The binder covers a patch of the Alpha-L-arabinofuranosidase B (ABFB) domain-containing protein from Aneurinibacillus migulanus where tyrosines and tryptophans on loops lie among charged side chains. The binder is an 83-residue minibinder that meets this surface with its second and third helices. All structures and outcomes described here are computed predictions, and none has been checked by experiment.

The target sequence, which may be one domain of the protein: MIISLESLNIPGHFISRYNGLFGAINPVPSLAHKRAATFIWTGDWYYGARGMLRDLYNPQWGFRHRNFRLEFTELPDHTTPMQPQLVADSTFELRRGQANWTNPQMVSFLSVNFPNRFIRHRDLQLWVEPAPWDQEPARSDATFIVRQPLAIPIVPPLT

The starting binder: SVEEEVAKLSPGGRKKEIKKTKKHIKLLKKHYKDLEIVLKTVKDAGALAGTPGNKFLKREAKEKQKIIIIKLKRNKKKLKLLQ

A model of the two together, with the target as the first chain:
Amino acid sequence: MIISLESLNIPGHFISRYNGLFGAINPVPSLAHKRAATFIWTGDWYYGARGMLRDLYNPQWGFRHRNFRLEFTELPDHTTPMQPQLVADSTFELRRGQANWTNPQMVSFLSVNFPNRFIRHRDLQLWVEPAPWDQEPARSDATFIVRQPLAIPIVPPLT
Amino acid sequence: SVEEEVAKLSPGGRKKEIKKTKKHIKLLKKHYKDLEIVLKTVKDAGALAGTPGNKFLKREAKEKQKIIIIKLKRNKKKLKLLQ
């Protein structure tokens, strides 16, 4: 499923790859920003499903946590044998938004290997941190609105 | 304990904690009601109530409601001690 993810509490800012190395929330004023804010969710689209957020234009790359920061890096595929730690660090569970359970467009991403830690923003950077559903700003920082993809996949021209 | 937490507070700290505790009780009550809406939506889904996503929502909503009841009891006790 191809998606873009807008911050609940900083409107106009989307989960994005940043400097080729990290996750951030960013505005999307250009096509390049829109491309950096468009991801493939590799799992099923139901609550409790597990998946990865992979880059649309370079799907071998995606998000993992390291030292509780969200990093942008090469992830396992069918050609790399099991790397269980990297698989666990890059796998998230789809949840209803920590800030709003009644709106199905609002979601949070739980780490599968660190219980109670969610993808959240802090200082416009992305982290994997506790986001209790009854505590602001953490619950809102970890809640994202599912949007139609900001960028459409480009089929490479024939050479 | 809740008794020990309250006993440590100055008079100004008590007033601040009363406001905080009232606000938290309101949030817990609202969230409980929102979870009732989620459970009703799943119940009303008929044949779709058995999908993996709806089974997950039902289980998580019920578990969260149990936690909210415990937190409400604790915070209501705290509020009585503060007042």
């Amino acid at each position: 499923m191809i998606i873009s993810l807008e911050s609940l509490n900083i409107p106009g800012h989307f989960i994005s790859r940043y400097n080729g190395l990290f996750g951030a929330i960013n505005p999307v004023p250009s096509l390049a920003h829109k491309r950096a804010a468009t991801f493939i969710w590799t799992g099923d689209w139901y609550y409790g499903a597990r998946g990865m957020l992979r880059d649309l234009y370079n799907p071998q790359w995606g998000f993992r946590h390291r030292n509780f920061r969200l990093e942008f890096t090469e992830l396992p595929d069918h050609t790399t044998p099991m790397q269980p730690q990297l698989v666990a660090d890059s796998t998230f569970e789809l949840r209803r938004g920590q800030a709003n359970w009644t709106n199905p467009q609002m979601v949070s991403f739980l780490s599968v290997n660190f219980p109670n830690r969610f993808i959240r923003h802090r200082d416009l950077q992305l982290w994997v941190e506790p986001a209790p559903w009854d505590q602001e700003p953490a619950r809102s920082d970890a809640t994202f609105i599912v949007r139609q993809p900001l960028a459409i996949p480009i089929v490479p021209p024939l050479t | 304990s809740v008794e020990e937490e309250v006993a440590k507070l100055s008079p100004g700290g008590r007033k601040k904690e009363i406001k905080k505790t009232k606000k938290h009780i309101k949030l817990l009550k609202k969230h409980y009601k929102d979870l009732e809406i989620v459970l009703k939506t799943v119940k009303d889904a008929g044949a779709l109530a058995g999908t993996p996503g709806n089974k997950f929502l039902k289980r998580e909503a019920k578990e969260k409601q149990k936690i909210i009841i415990i937190k409400l009891k604790r915070n209501k006790k705290k509020l009585k001690l503060l007042q």

Each round makes one or more substitutions in the parent sequence, meaning the best design so far.

## Round 1: V38I

What does V38I do in the binder's second helix? It ranks worse, so the parent sequence stays. Valine rests against target W101, whereas the isoleucine variant cannot be placed reliably on the target. Isoleucine is only one carbon larger, which suggests little spare room beside the tryptophan.

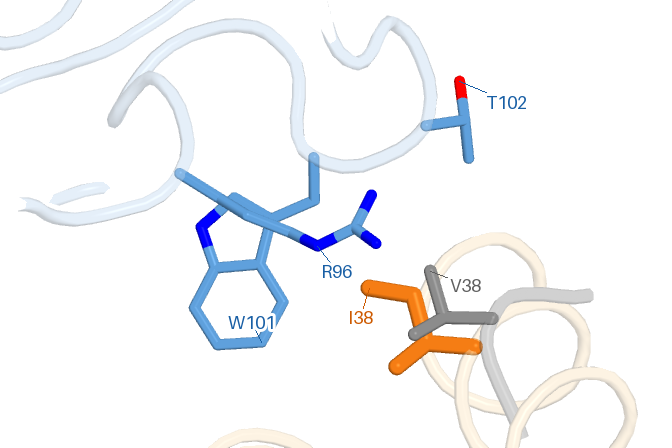
V38I near target R96, W101 and T102, with the old side chain gray, the new one orange and target residues blue. Dashes in these pictures mark polar contacts in a single prediction; a bond that most other predictions lack is treated as absent in the text.

## Round 2: F56Q and K71I

How do F56Q and K71I fare together in the third helix? The pair is predicted to be deleterious and is dropped. Binder F56 covers target Y47, G48 and R95, while binder K71 forms a salt bridge with target D134. The variant has no dependable binding arrangement, and losing either the ring or the charge could be responsible.

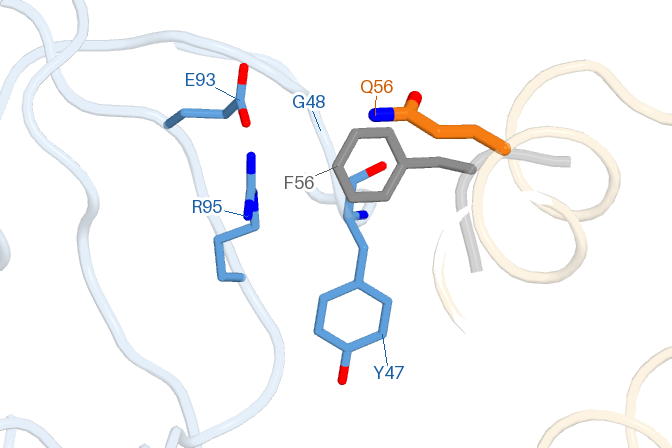
F56Q laid onto the parent's pose, with target Y47, G48, E93 and R95.

## Round 3: L27Y

What follows from L27Y in the second helix? It is expected to hurt, and leucine stays. Leucine lies against target D134, but with tyrosine the binder's placement becomes uncertain. The larger, stiffer ring may fit this spot poorly.

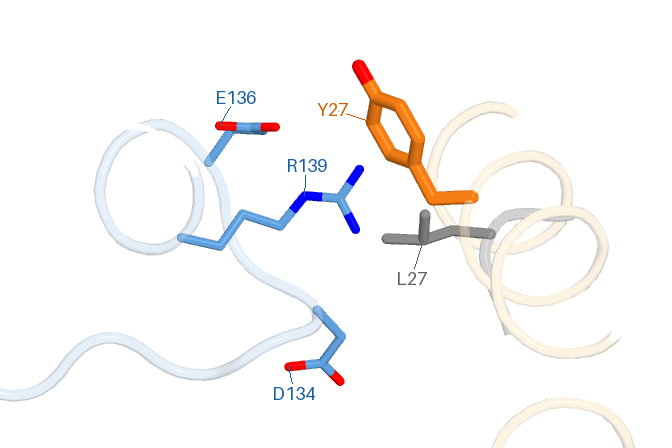
L27Y beside target D134, E136 and R139.

## Round 4: P52L and K64M

How does the third helix take P52L with K64M? The combination is computed to be unfavorable and is set aside. In the parent sequence, P52 touches target Y46 and K64 lies along target W101. Proline often sits well on aromatic rings, and lysine can offer them a positive charge. Either loss may matter, but no trustworthy complex emerges to show which.

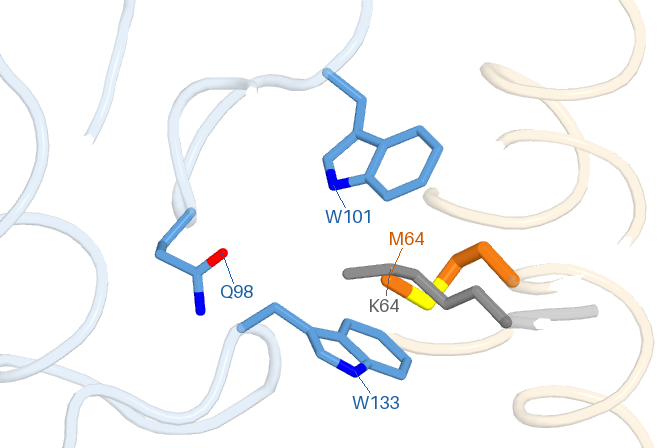
K64M with target Q98, W101 and W133.

## Round 5: T41Q

What is the effect of T41Q in the second helix? It is predicted to be beneficial and enters the parent sequence. Threonine makes no lasting contact, whereas glutamine forms hydrogen bonds to target R96 and the backbone of target T102. The longer side chain apparently brings its amide, both a donor and an acceptor, within reach of these partners.

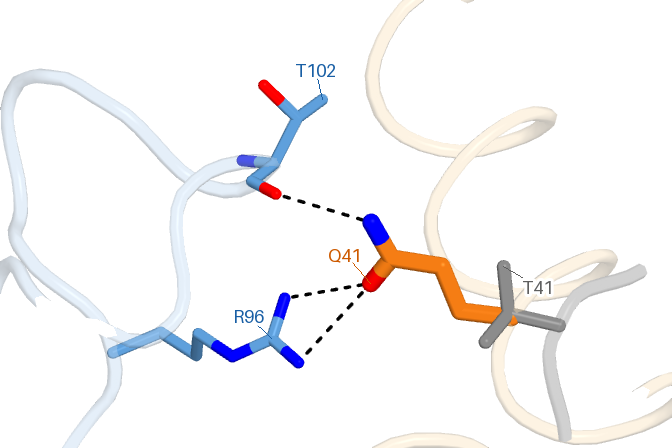
T41Q with target R96 and T102.

## Round 6: I37N and K64E

Where do I37N and K64E leave the design? It ranks far worse, and neither is kept. Binder I37 in the second helix leans on target T102, and binder K64 on target W101, while the variant finds no convincing placement. Lost nonpolar contact or a negative charge beside the tryptophan could explain the fall.

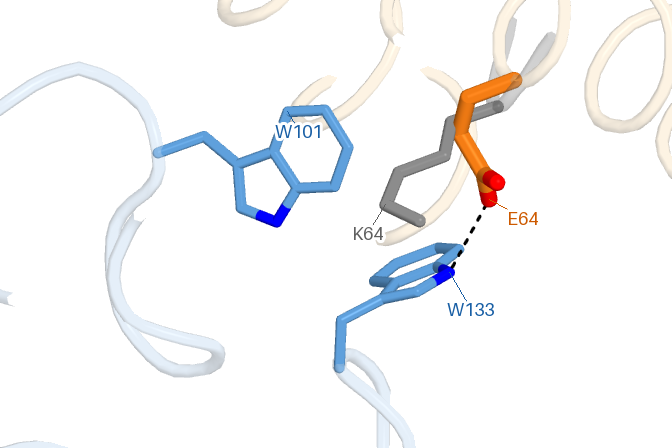
K64E near target W101 and W133.

## Round 7: V38I

How does V38I behave with Q41 in the binder? It is computed to be strongly unfavorable, so valine remains. Here valine touches both W101 and T102 of the target, and isoleucine again leaves the complex uncertain. The glutamine does not seem to offset the added bulk.

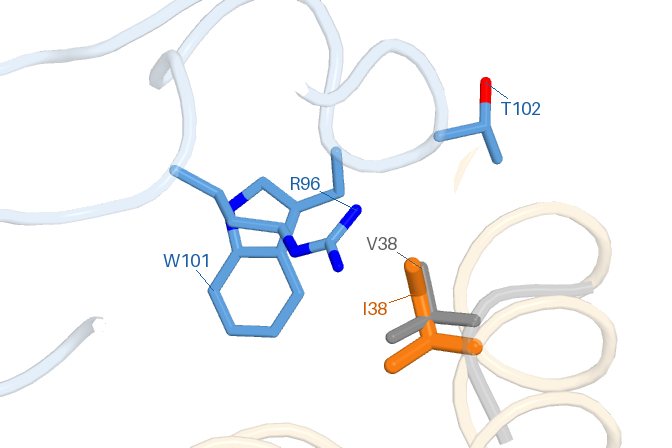
V38I alongside target R96, W101 and T102.

## Round 8: P52L

What does P52L do alone? It is expected to hurt badly and is discarded. Proline's contact with target Y46 gives way to a poorly defined complex. The compact ring may suit the tyrosine, or its rigid backbone may help shape this part of the third helix.

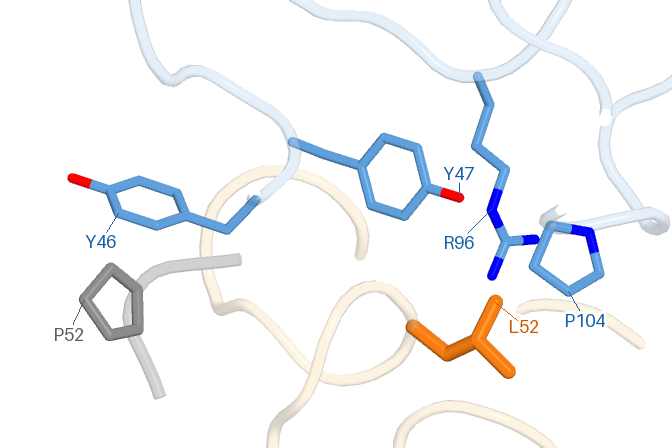
P52L laid onto the parent's pose, with target Y46, Y47, R96 and P104.

## Round 9: E60Y

What comes of E60Y in the third helix? It is predicted to be highly deleterious, and glutamate stays. Binder E60 makes a salt bridge with target R95, which neutral tyrosine cannot do. The variant has no reliable placement, so lost charge and extra bulk both remain plausible causes.

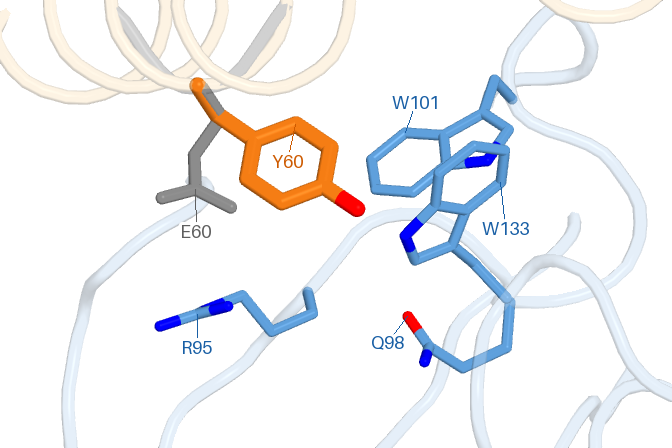
E60Y laid onto the parent's pose, with target R95, Q98, W101 and W133.

## Round 10: F56G and L57M

How do the neighboring substitutions F56G and L57M compare with the parent sequence? They rank far worse and are dropped. Binder F56 lies over target Y47, G48 and R95, and binder L57 meets target Y47 and R96. No clear complex is predicted for the variant. Glycine removes the ring and tends to loosen helices, though the flexible methionine may contribute too.

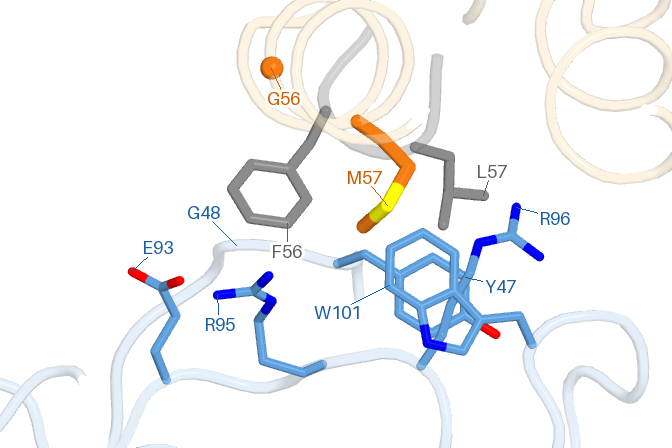
F56G and L57M with target Y47, G48, E93, R95, R96 and W101.

## Round 11: I37R

What happens with I37R? It is computed to be unfavorable, and isoleucine is retained. Isoleucine contacts target T102, but arginine finds no stable partner, and binder Q41 loses its hydrogen bond to the T102 backbone. Isoleucine may therefore help seat that target loop against the second helix.

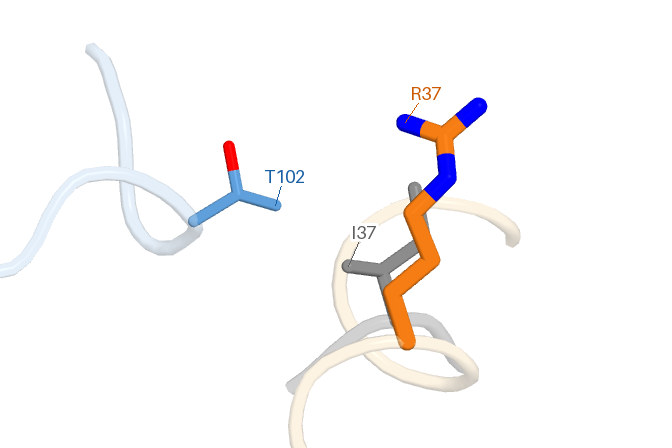
I37R beside target T102.

## Round 12: L35A and A47P

What results from L35A in the second helix plus A47P in a loop? The pair ranks better, and both join the parent sequence. Alanine touches target W101 as leucine does, and binder position 47 has no persistent target contact before or after. The contacts do not explain the gain. Less crowding or a stiffer loop is possible, but neither substitution can be credited alone.

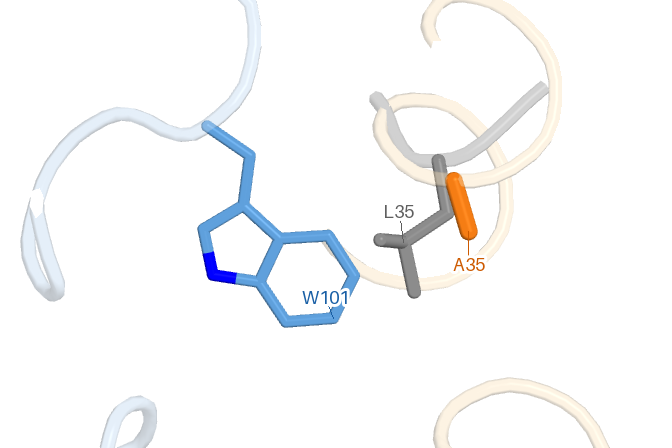
L35A beside target W101.

## Round 13: V38I

How does V38I fare now that binder position 35 is smaller? It is predicted to be strongly deleterious and is left out. Valine still sits on target W101, and the isoleucine variant again lacks a settled placement. The same direction in three backgrounds suggests a tight size limit here.

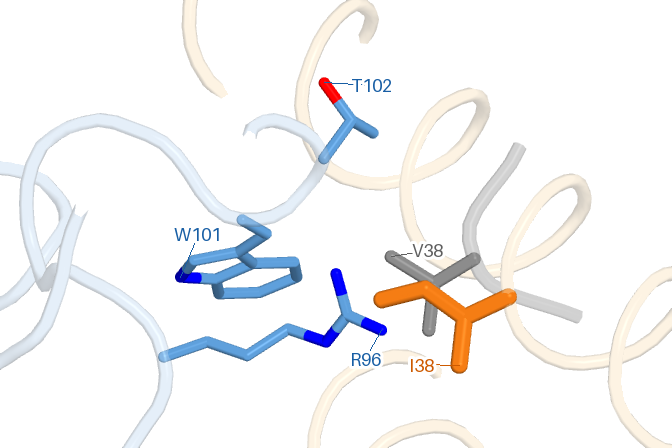
V38I with target R96, W101 and T102.

## Round 14: F56D and L57R

What do the charged substitutions F56D and L57R bring? They are expected to hurt greatly, so the parent sequence stands. Binder F56 now spans target Y47, G48, E93 and R95, with binder L57 against target Y47 and R96. The variant cannot be positioned with confidence. It gives up hydrophobic surface and may also bring like charges together, aspartate near E93 and arginine near R96.

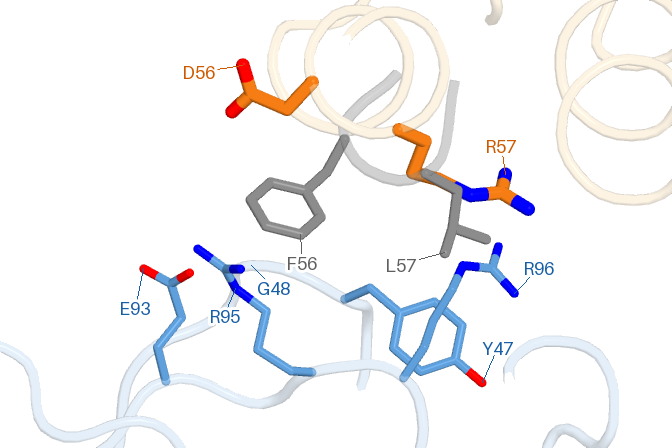
F56D and L57R with target Y47, G48, E93, R95 and R96.

## Round 15: H31F and Q41T

What if H31F accompanies the reversal Q41T in the second helix? The pair is predicted to be about neutral and is not adopted. Histidine touches target W133 and D134 and hydrogen-bonds to target R139. Phenylalanine contacts those residues and target W101, without the hydrogen bond. Threonine gives up glutamine's bonds to target R96 and T102. Elsewhere, binder I67 gains contact with target W133, and binder F56 loses target E93. A gain at position 31 may cancel a loss at 41, but the two are not separated here.

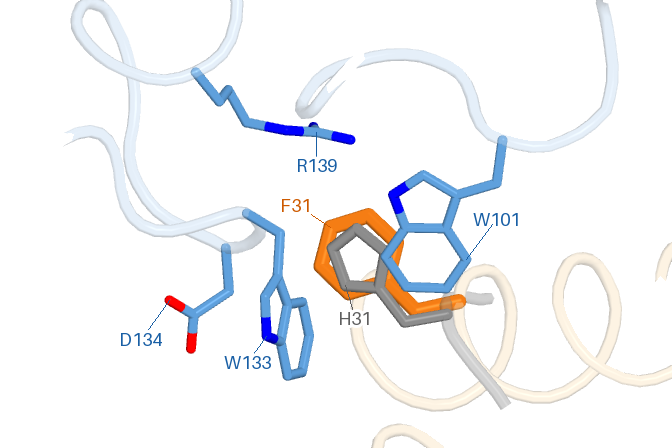
H31F among target W101, W133, D134 and R139.

## Round 16: I70E

How does I70E in the third helix affect the design? It ranks about the same, leaving the parent sequence unchanged. Neither side chain engages the target consistently, which probably explains why a charge is tolerated. Binder A61 gains a contact with target W101, to no evident benefit.

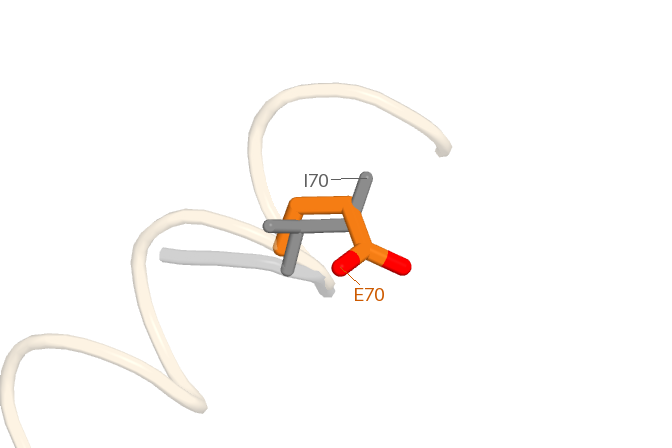
I70E, with no target residue close enough to be drawn.

## Round 17: H31I

What does H31I do? It is computed to be strongly favorable and is carried forward. Isoleucine keeps the contacts with target W133 and D134 but loses the hydrogen bond to target R139. Meanwhile, binder H24 settles against D134 and hydrogen-bonds to it, and binder E60 gains contact with target W101. A branched nonpolar side chain may fit better beside W133, letting its neighbors seat more closely.

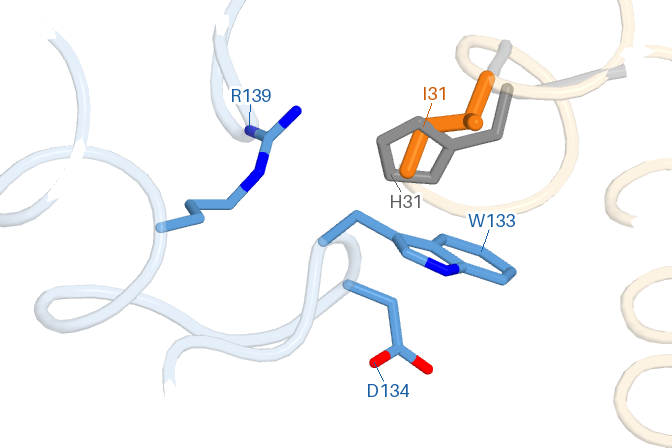
H31I with target W133, D134 and R139.

## What the target favors

The best design carries H31I, L35A, T41Q and A47P, and ranks far better than the start, with a confidently predicted interface.

Its sequence: SVEEEVAKLSPGGRKKEIKKTKKHIKLLKKIYKDAEIVLKQVKDAGPLAGTPGNKFLKREAKEKQKIIIIKLKRNKKKLKLLQ

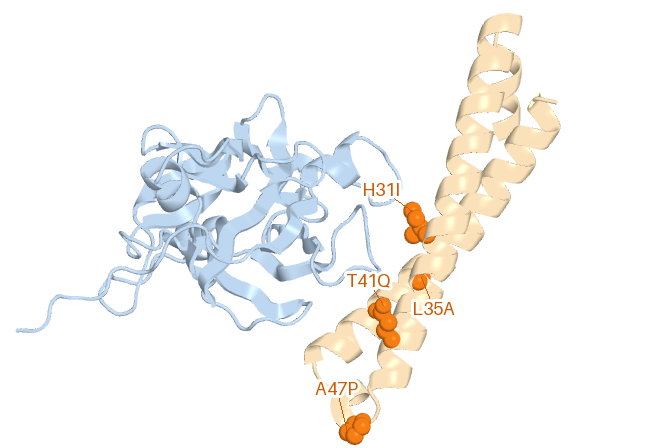
The whole final complex, with the target pale blue, the binder pale orange and side chains that differ from the start as orange spheres.

The predictions favor closely fitted nonpolar side chains over the target's loops. On the binder's second helix, these are isoleucine at 31 against target W133, isoleucine at 37 against T102 and valine at 38 against W101. On the third, proline at 52 meets target Y46, while phenylalanine at 56 and leucine at 57 cover Y47. Alanine at 35 and proline at 47 are supported only as a pair.

Among polar residues, the predictions favor glutamine at 41 reaching target R96 and glutamate at 60 pairing with target R95. Binder H24 and K71 engage target D134, and binder K64 lies against target W101 and W133, though no round isolates these three.

Changes to avoid are extra bulk at binder positions 27 and 38, arginine at 37, leucine at 52, tyrosine at 60, and combinations that remove the ring at 56 or the positive charge at 64.